The starting design was a 76-residue minibinder, mostly helical but with one short strand, set against a WD40 repeat domain-containing protein from an unclassified Microcoleus.

Target sequence: MAGLTFSPDGKTIASASYDGTVKLWNSADGTLINTISDHSAGAGDVKFSPDGQMVASSGVHSKVKIWKLDGTLVKTFTGHQEAVTSVAFSPDGKTLASSSADKTVILWNLDSVGAGNNF

Starting binder: MLARVREVLRRAGEGSEEVERELARVIIEAVAEGYPPAYELAREVLRENGSDLVRMNAKEAAEFLREFLRRVEARQ

The predicted pose of the binder on its target:
Amino acid sequence: MAGLTFSPDGKTIASASYDGTVKLWNSADGTLINTISDHSAGAGDVKFSPDGQMVASSGVHSKVKIWKLDGTLVKTFTGHQEAVTSVAFSPDGKTLASSSADKTVILWNLDSVGAGNNF
Amino acid sequence: MLARVREVLRRAGEGSEEVERELARVIIEAVAEGYPPAYELAREVLRENGSDLVRMNAKEAAEFLREFLRRVEARQ
Repeated sequence: MAGLTFSPDGKTIASASYDGTVKLWNSADGTLINTISDHSAGAGDVKFSPDGQMVASSGVHSKVKIWKLDGTLVKTFTGHQEAVTSVAFSPDGKTLASSSADKTVILWNLDSVGAGNNF
Repeated sequence: MLARVREVLRRAGEGSEEVERELARVIIEAVAEGYPPAYELAREVLRENGSDLVRMNAKEAAEFLREFLRRVEARQ
């Protein structure tokens, strides 16, 4: 499902589009900040990380992707067999949960995502 | 949230696709809403399997929610 959500601080809106992009908008004036390409067959859900620094996106291609707000791809999670319908970060940012039309839930470890930023 | 967990677990024996989708949705929401027993349990499950992911089918999702509920009730 195409989704719309606010960042934790309320200043940014993320939207999932049928064209397969996630777009970021300034919430105060509605101007486009950035377009994040690449759920090649339509984005289904989008959520901000708890610190607001990243978004997770899902789509019909059965993958979950995590992006920095500047459009940098941080990680692609593969494991679902059908469209990913929902994603969520845990509040501590260490776990991602996703659900799919394949009737499964996957819990993802995000420790490597944080470590991958050269901490 | 807890009422939804109890209801979906009550229906888990039906085996319907609707109940299976609801089990998944409820887990996503429990983790996202920041119930400490939910994401603490998620971390434990990941750690015990020593992997970057844990996949849960409908039976395993129901067991996850039963343990979540037990932990919430133990804290009351």

Nothing here rests on measurement, as all structures and outcomes were predicted.

The binder's strand and preceding loop ran alongside a target strand, with backbone hydrogen bonds from binder Asp52, Val54 and Met56 to target Asn109, Leu107 and Val105, respectively. Helix 2 lay across target Lys103, Val105, Ala97 to Ser99 and Ser90. Helix 3 covered target Leu107 and reached the polar residues around Lys94 and Asp111. This design was the first running best.

## Design 1: Ala42Phe

Binder Ala42, in helix 3, rested against target Leu107 and was enlarged to phenylalanine. Predicted binding was essentially unchanged, and alanine stayed. The ring added target Thr95, but binder Val45 and Leu46 lost contact with Leu107, suggesting that one patch of packing had been traded for another.

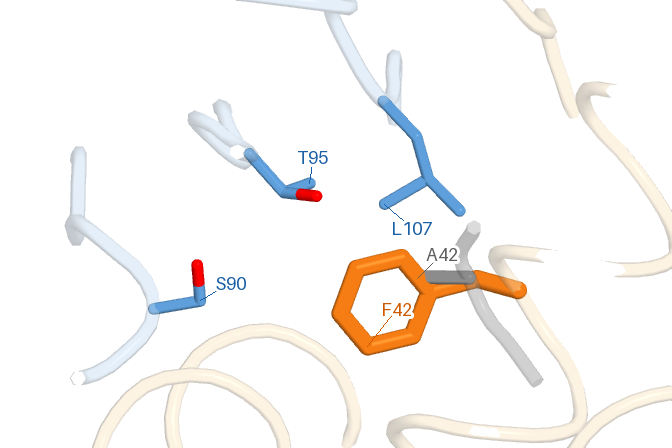
Ala42Phe, with the old side chain in gray, the new one in orange, and target Ser90, Thr95 and Leu107 in blue. The close-ups each come from a single predicted structure, whose polar contacts are dashed; the text goes by what most predictions agree on, which may be fewer bonds.

## Design 2: Leu53Asn and Arg55Lys

On the binder's strand, Leu53 lay against target Ile106 and Trp108, while Arg55 touched Thr104 and Ile106 and hydrogen-bonded to the Gly79 backbone. With asparagine and lysine in their places, the design came out about level and was not kept. Those contacts all survived, and lysine added a salt bridge to target Asp102, with no evident net benefit.

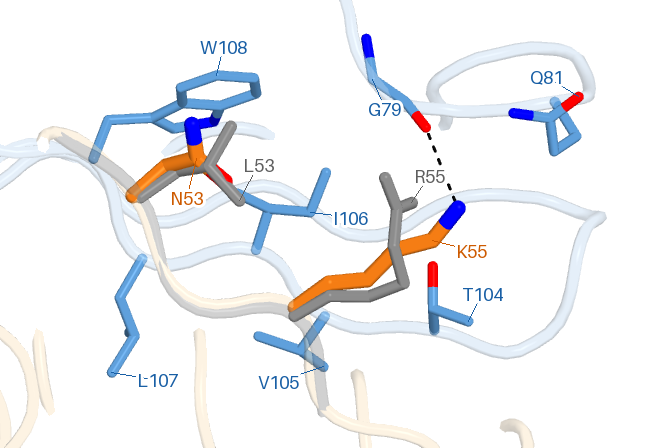
Leu53Asn and Arg55Lys beside target Gly79, Thr104, Ile106 and Trp108.

## Design 3: Glu20Thr and Leu46Ala

Binder Glu20, in helix 2, only grazed target Lys103, whereas Leu46, in helix 3, covered Leu107, Trp108 and Asn109. Changing both reduced predicted binding. Thr20 settled against Lys103, but Ala46 had no stable contact, and binder Tyr39 and Val45 slipped off target Pro91 and Leu107. The cost could not be assigned to either change alone.

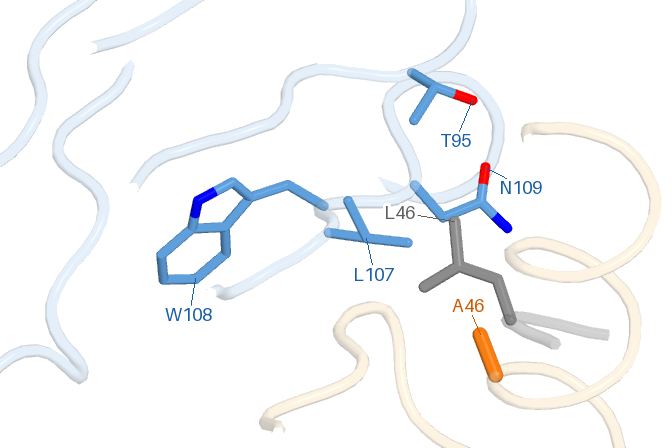
Leu46Ala near target Leu107, Trp108 and Asn109.

## Design 4: Ile28Phe and Ala32Arg

Two helix 2 side chains grew: Ile28, which sat on target Ala97, Ser98 and Ser99, and Ala32, which skimmed Ala88, Phe89 and Pro91. This design was inferior by the score. Phe28 reached target Ser86, Val87 and Ala88 but left Ser98 and Ser99, while Arg32 met Ala88. The combined bulk may have kept the helix from seating well.

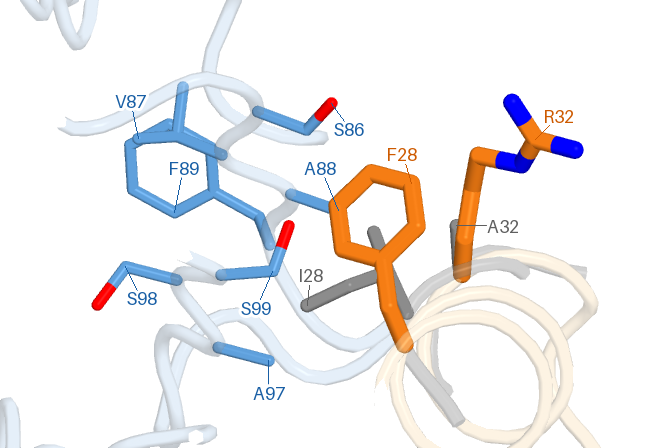
Ile28Phe and Ala32Arg over target Ser86 to Phe89 and Ala97 to Ser99.

## Design 5: Leu53Tyr

Tyrosine replaced the binder leucine that leaned on target Ile106 and Trp108. The prediction hardly moved, so the starting design remained the running best. The ring found the same partners, and its extra surface apparently added little.

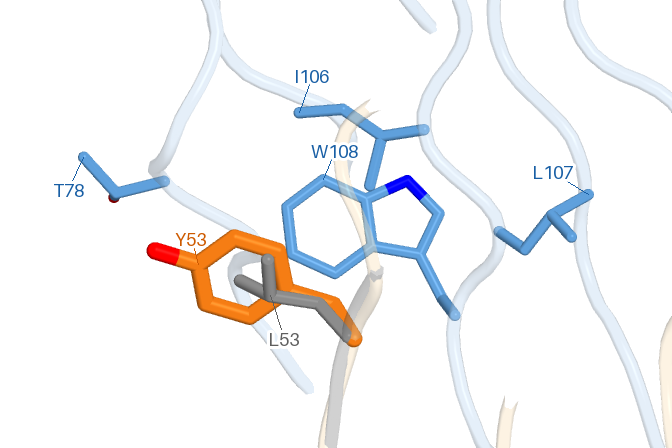
Leu53Tyr with target Thr78, Ile106, Leu107 and Trp108.

## Design 6: Asp52Thr and Phe64Ile

Binder Asp52 made a backbone hydrogen bond with target Asn109, and Phe64 reached from helix 4 to Leu107. The double change came out behind in the prediction. Thr52 preserved the bond, but Ile64 made no lasting target contact. Losing the aromatic ring seemed the likelier cause, although the pairing left that unproven.

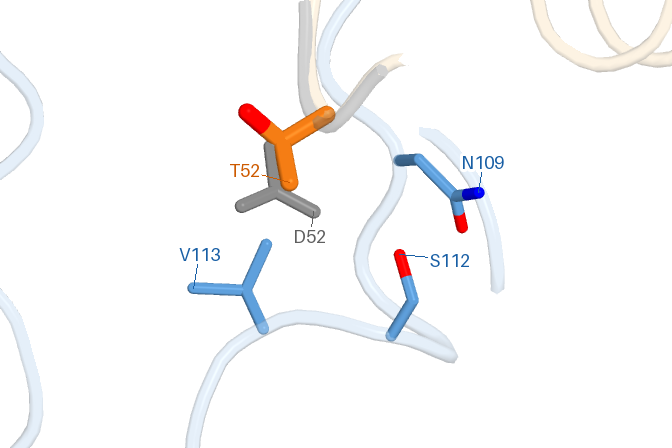
Asp52Thr next to target Asn109, Ser112 and Val113.

## Design 7: Ala42Ile

The binder alanine facing target Leu107 became a branched isoleucine. Predicted binding stayed about the same, and the change was dropped. Ile42 gained target Thr95, and binder Tyr39 bonded to the target Asp92 backbone, but binder Val45 and Leu46 came off Leu107. As with phenylalanine, added bulk seemed to displace neighbouring contacts.

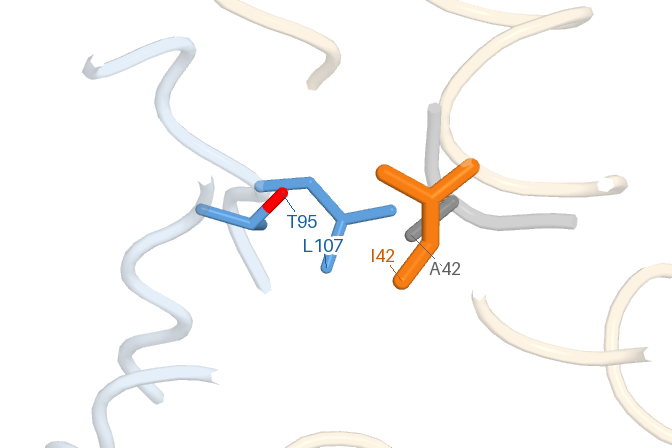
Ala42Ile beside target Thr95 and Leu107.

## Design 8: Glu17Gln

Binder Glu17, in helix 2, formed a salt bridge with target Lys103, and glutamine removed its charge. By the score this was roughly a tie, leaving glutamate in place. Gln17 still lay against the lysine, so the charge pair probably contributed little, as is common where water competes for both partners.

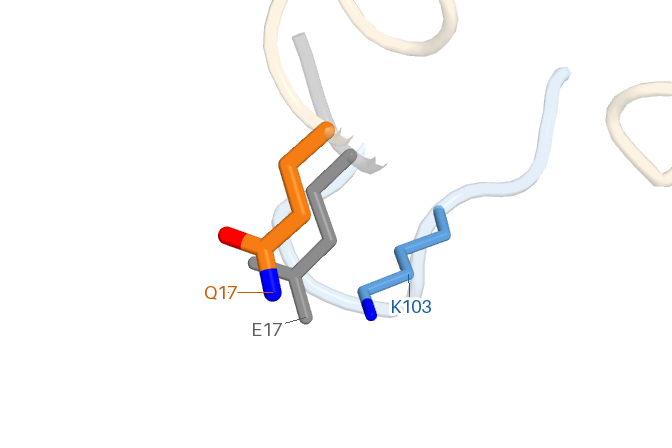
Glu17Gln alongside target Lys103.

## Design 9: Glu17Asp and Arg43Glu

Binder Glu17, the partner of target Lys103, was shortened, and the charge of Arg43 was reversed. That helix 3 arginine had hydrogen-bonded to target Asn109 and the Lys94 backbone and formed a salt bridge with Asp111. Predicted binding was effectively unchanged, and neither change was kept. Asp17 held its bridge, but Glu43 lost the whole network and sat near the like-charged target Asp92. The contacts did not explain this tolerance.

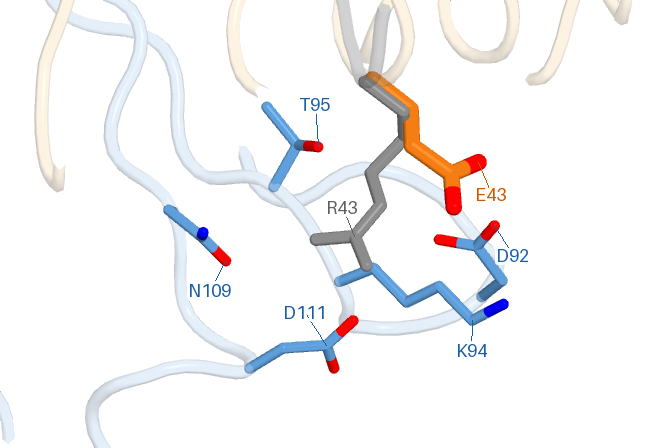
Arg43Glu among target Asp92, Lys94, Asn109 and Asp111.

## Design 10: Ala32Leu and Leu46Asn

Binder Ala32, at the fringe of target Ala88, Phe89 and Pro91, became leucine, while Leu46, over Leu107 to Asn109, became asparagine. The pair fell behind the running best in the prediction. Leu32 engaged Ala88, whereas Asn46 only brushed the former partners. Crowding at 32 or a poorly placed polar group at 46 could have been responsible.

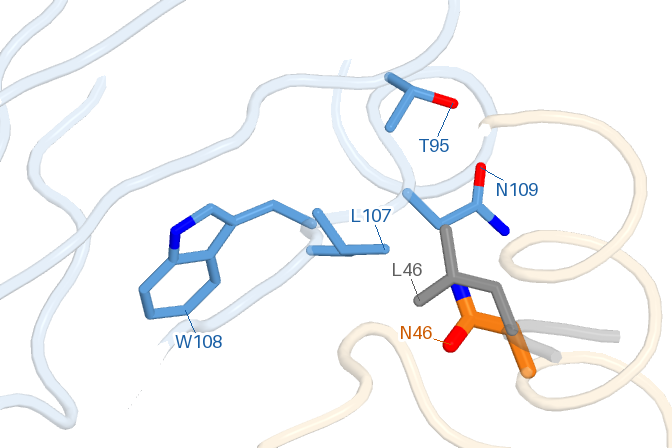
Leu46Asn facing target Leu107, Trp108 and Asn109.

## Design 11: Leu46Gly

Here the only change removed the binder side chain covering target Leu107, Trp108 and Asn109. The result was about even by the score, and leucine was retained. Gly46 made no persistent contact, while binder Arg43 gained a hydrogen bond to target Thr95. Leucine's packing thus looked dispensable, which shifted suspicion in designs 3 and 10 toward Glu20Thr and Ala32Leu.

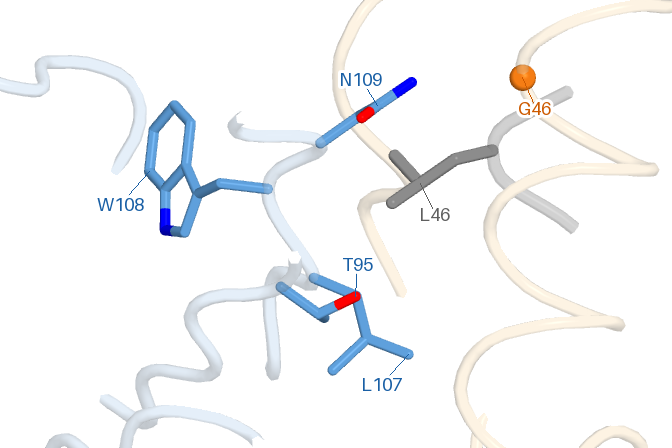
Leu46Gly with target Thr95 and Leu107 to Asn109.

## Design 12: Ser51Thr and Asp52Ser

In the binder's loop, Ser51 lay just within reach of target Asn109, and Asp52 bonded to its backbone. Replacing both left predicted binding much as before, and the starting design stood. The contacts were the same, consistent with an interaction that depended mainly on the main chain.

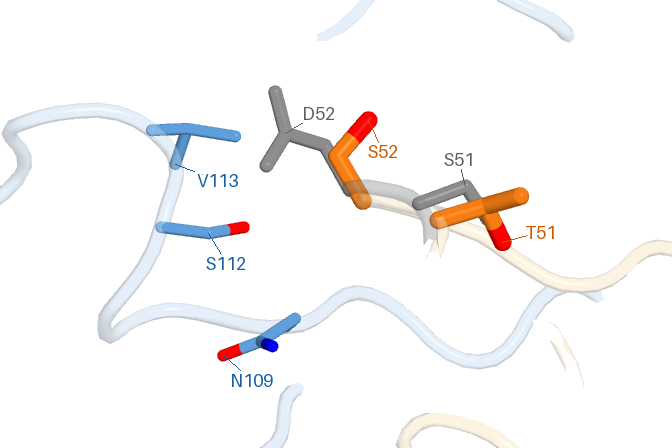
Ser51Thr and Asp52Ser near target Asn109, Ser112 and Val113.

## Design 13: Glu20Asp and Ile28Val

Two helix 2 residues each lost a carbon: Glu20, at the edge of target Lys103, and Ile28, over Ala97 to Ser99. Predicted binding improved, and this became the running best. Val28 kept the old partners and added target Ser86, Val87 and Ala88. Asp20 closed on Lys103, binder Arg21 met target Ala101 and Lys103, and binder Ala24 met Val105, although Phe64 drew back from Leu107. Shorter side chains apparently let the helix settle closer over several turns, but this design did not separate their contributions.

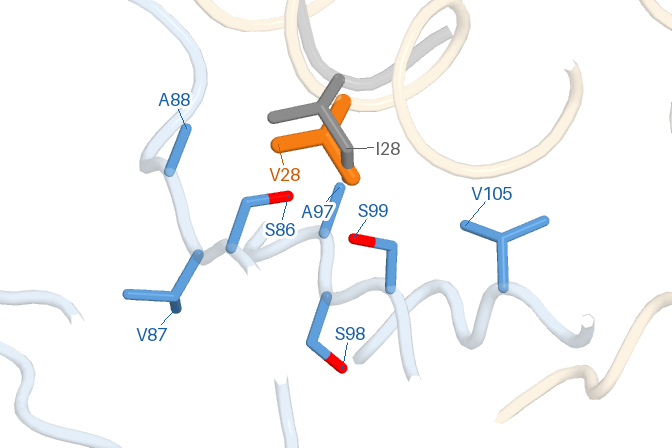
Ile28Val over target Ser86 to Ala88 and Ala97 to Ser99.

## Design 14: Phe64Asp

In the new running best, binder Phe64 had only a glancing contact with target Leu107. Turning it into aspartate greatly reduced predicted binding. Asp64 did not engage the target, and despite new hydrogen bonds elsewhere, binder Ala24, Val45 and Leu46 lost target Val105, Leu107 and Trp108, respectively. The ring probably supported the binder's own hydrophobic core, where a charge would be costly, a reading that also fitted design 6.

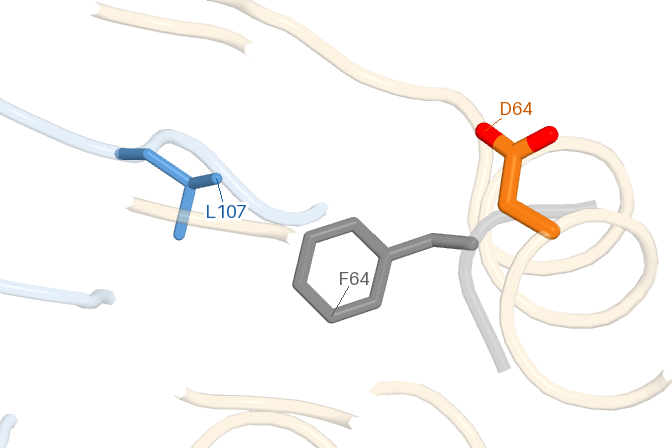
Phe64Asp and target Leu107.

## Design 15: Arg25Trp and Arg55Lys

Binder Arg25, in helix 2, skirted target Thr85, Ser86 and Ser99, while Arg55 engaged Gly79, Thr104 and Ile106. Changing both brought neither clear gain nor loss in the prediction, so the arginines stayed. Trp25 remained peripheral and Lys55 reproduced the old contacts, which likely explained the draw.

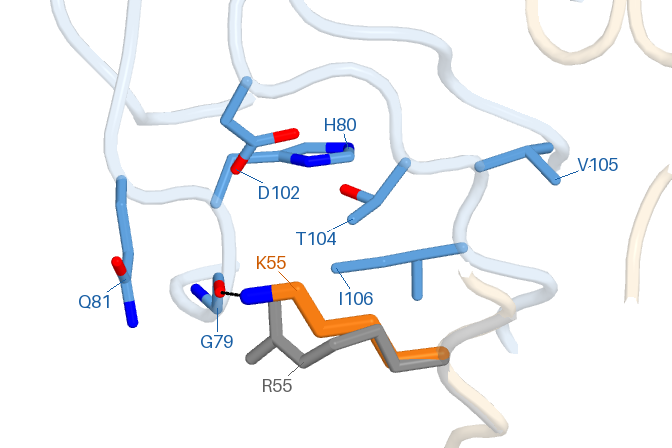
Arg55Lys among target Gly79, Asp102, Thr104 and Ile106.

## Design 16: Ala42Pro and Met56Glu

Proline replaced binder Ala42, beside target Leu107, and glutamate replaced Met56, which paired with the Val105 backbone and covered Val105 and Leu107. The design was far inferior by the score. The binder could not be placed reliably, so no new contacts could be read. Proline may have disrupted helix 3, and glutamate would have brought charge to a hydrophobic patch; either might have sufficed.

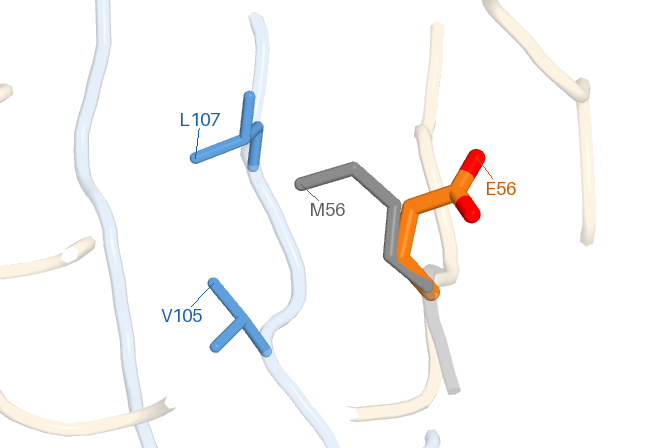
Met56Glu with target Val105 and Leu107.

## Design 17: Glu17Asp

Binder Glu17, still bridged to target Lys103, was now shortened on its own. Predicted binding held roughly steady, and glutamate was kept. Aspartate made the same salt bridge, presumably because the flexible lysine could accommodate either length.

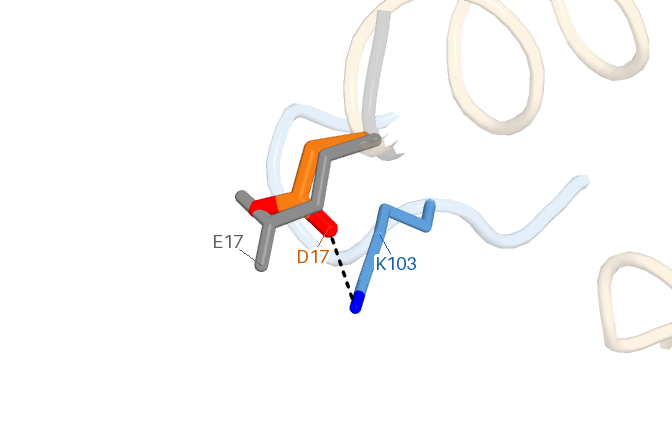
Glu17Asp beside target Lys103.

## Design 18: Val31Ile

Binder Val31, in helix 2, touched target Ser90 and Ala97 in the running best and was lengthened to isoleucine. This design came out ahead in the prediction and took over as the running best. Ile31 kept Ser90 but not Ala97, and binder Arg55 gained a salt bridge to target Asp102. The local contacts did not explain the benefit, though the extra carbon may have subtly adjusted the binder's seating.

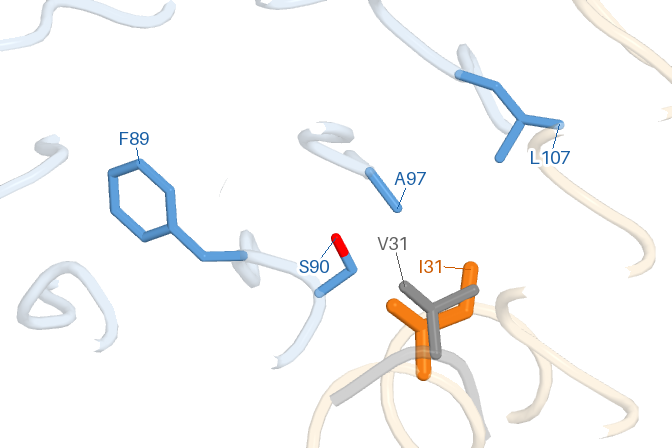
Val31Ile near target Phe89, Ser90, Ala97 and Leu107.

## Design 19: Val28Ile and Ile31Val

Binder Val28, spanning target Ser86 to Ala88 and Ala97 to Ser99, and Ile31, against Ser90, both returned to their starting identities while Asp20 remained. Predicted binding was sharply reduced. Val31 still met Ser90, but Ile28 lost Ser86 to Ala88, and binder Asp20 and Arg21 withdrew from the Lys103 region. Asp20 alone therefore seemed unable to hold the closer fit. Since the swap preserved composition, the placement of bulk along the helix was probably what mattered.

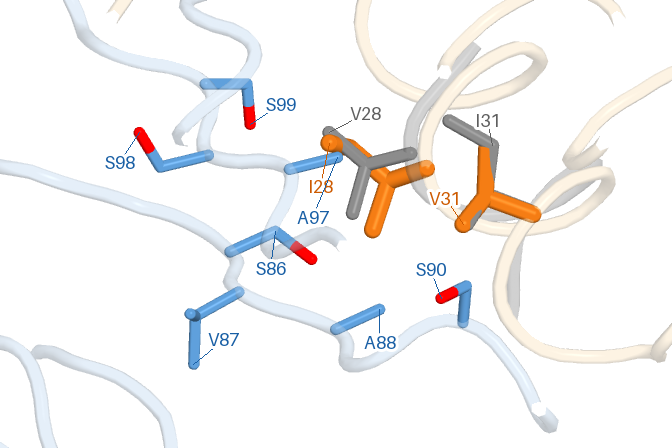
Val28Ile and Ile31Val against target Ser86 to Ala88, Ser90 and Ala97 to Ser99.

## The final design and what the target favors

The overall best was design 18, which carried Glu20Asp, Ile28Val and Val31Ile. It was far superior to the start by the score, and its interface was predicted with confidence.

Final binder: MLARVREVLRRAGEGSEEVDRELARVIVEAIAEGYPPAYELAREVLRENGSDLVRMNAKEAAEFLREFLRRVEARQ

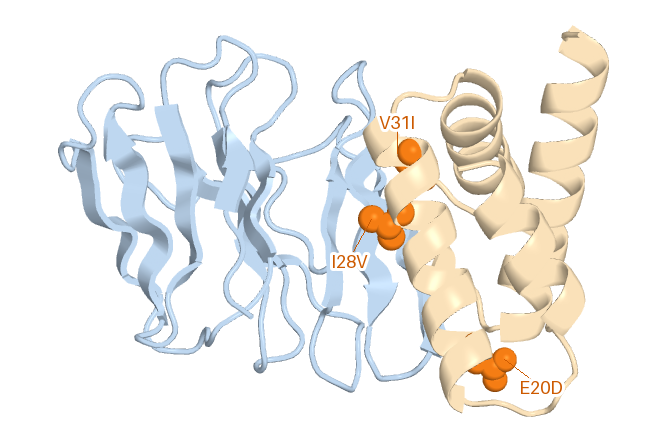
The final complex, with the target in pale blue, the binder in pale orange, and Asp20, Val28 and Ile31 as orange spheres.

The predictions favored a binder that paired its strand with target Val105 to Asn109 and laid helix 2 closely across the neighbouring strands. That helix did best with compact, branched hydrophobic side chains in a particular order, valine at 28 and isoleucine at 31, accompanied by aspartate at 20 and alanine at 24 and 32. Nonpolar binder residues, including Ile27, Ala42 and Met56, covered target Val105 and Leu107, with the aromatic Phe64 probably bracing the fold behind them.

The predictions were largely indifferent to the replacements tried at binder positions 17, 25, 43, 51, 53 and 55, even when salt bridges disappeared, and they tolerated glycine at 46 or a larger hydrophobic residue at 42. They disfavored aspartate at 64 and the reversed arrangement at 28 and 31. On the less certain evidence of paired changes, they also argued against bulky residues at 28 and 32, proline within helix 3, and a charge at 56 against the target's hydrophobic strand.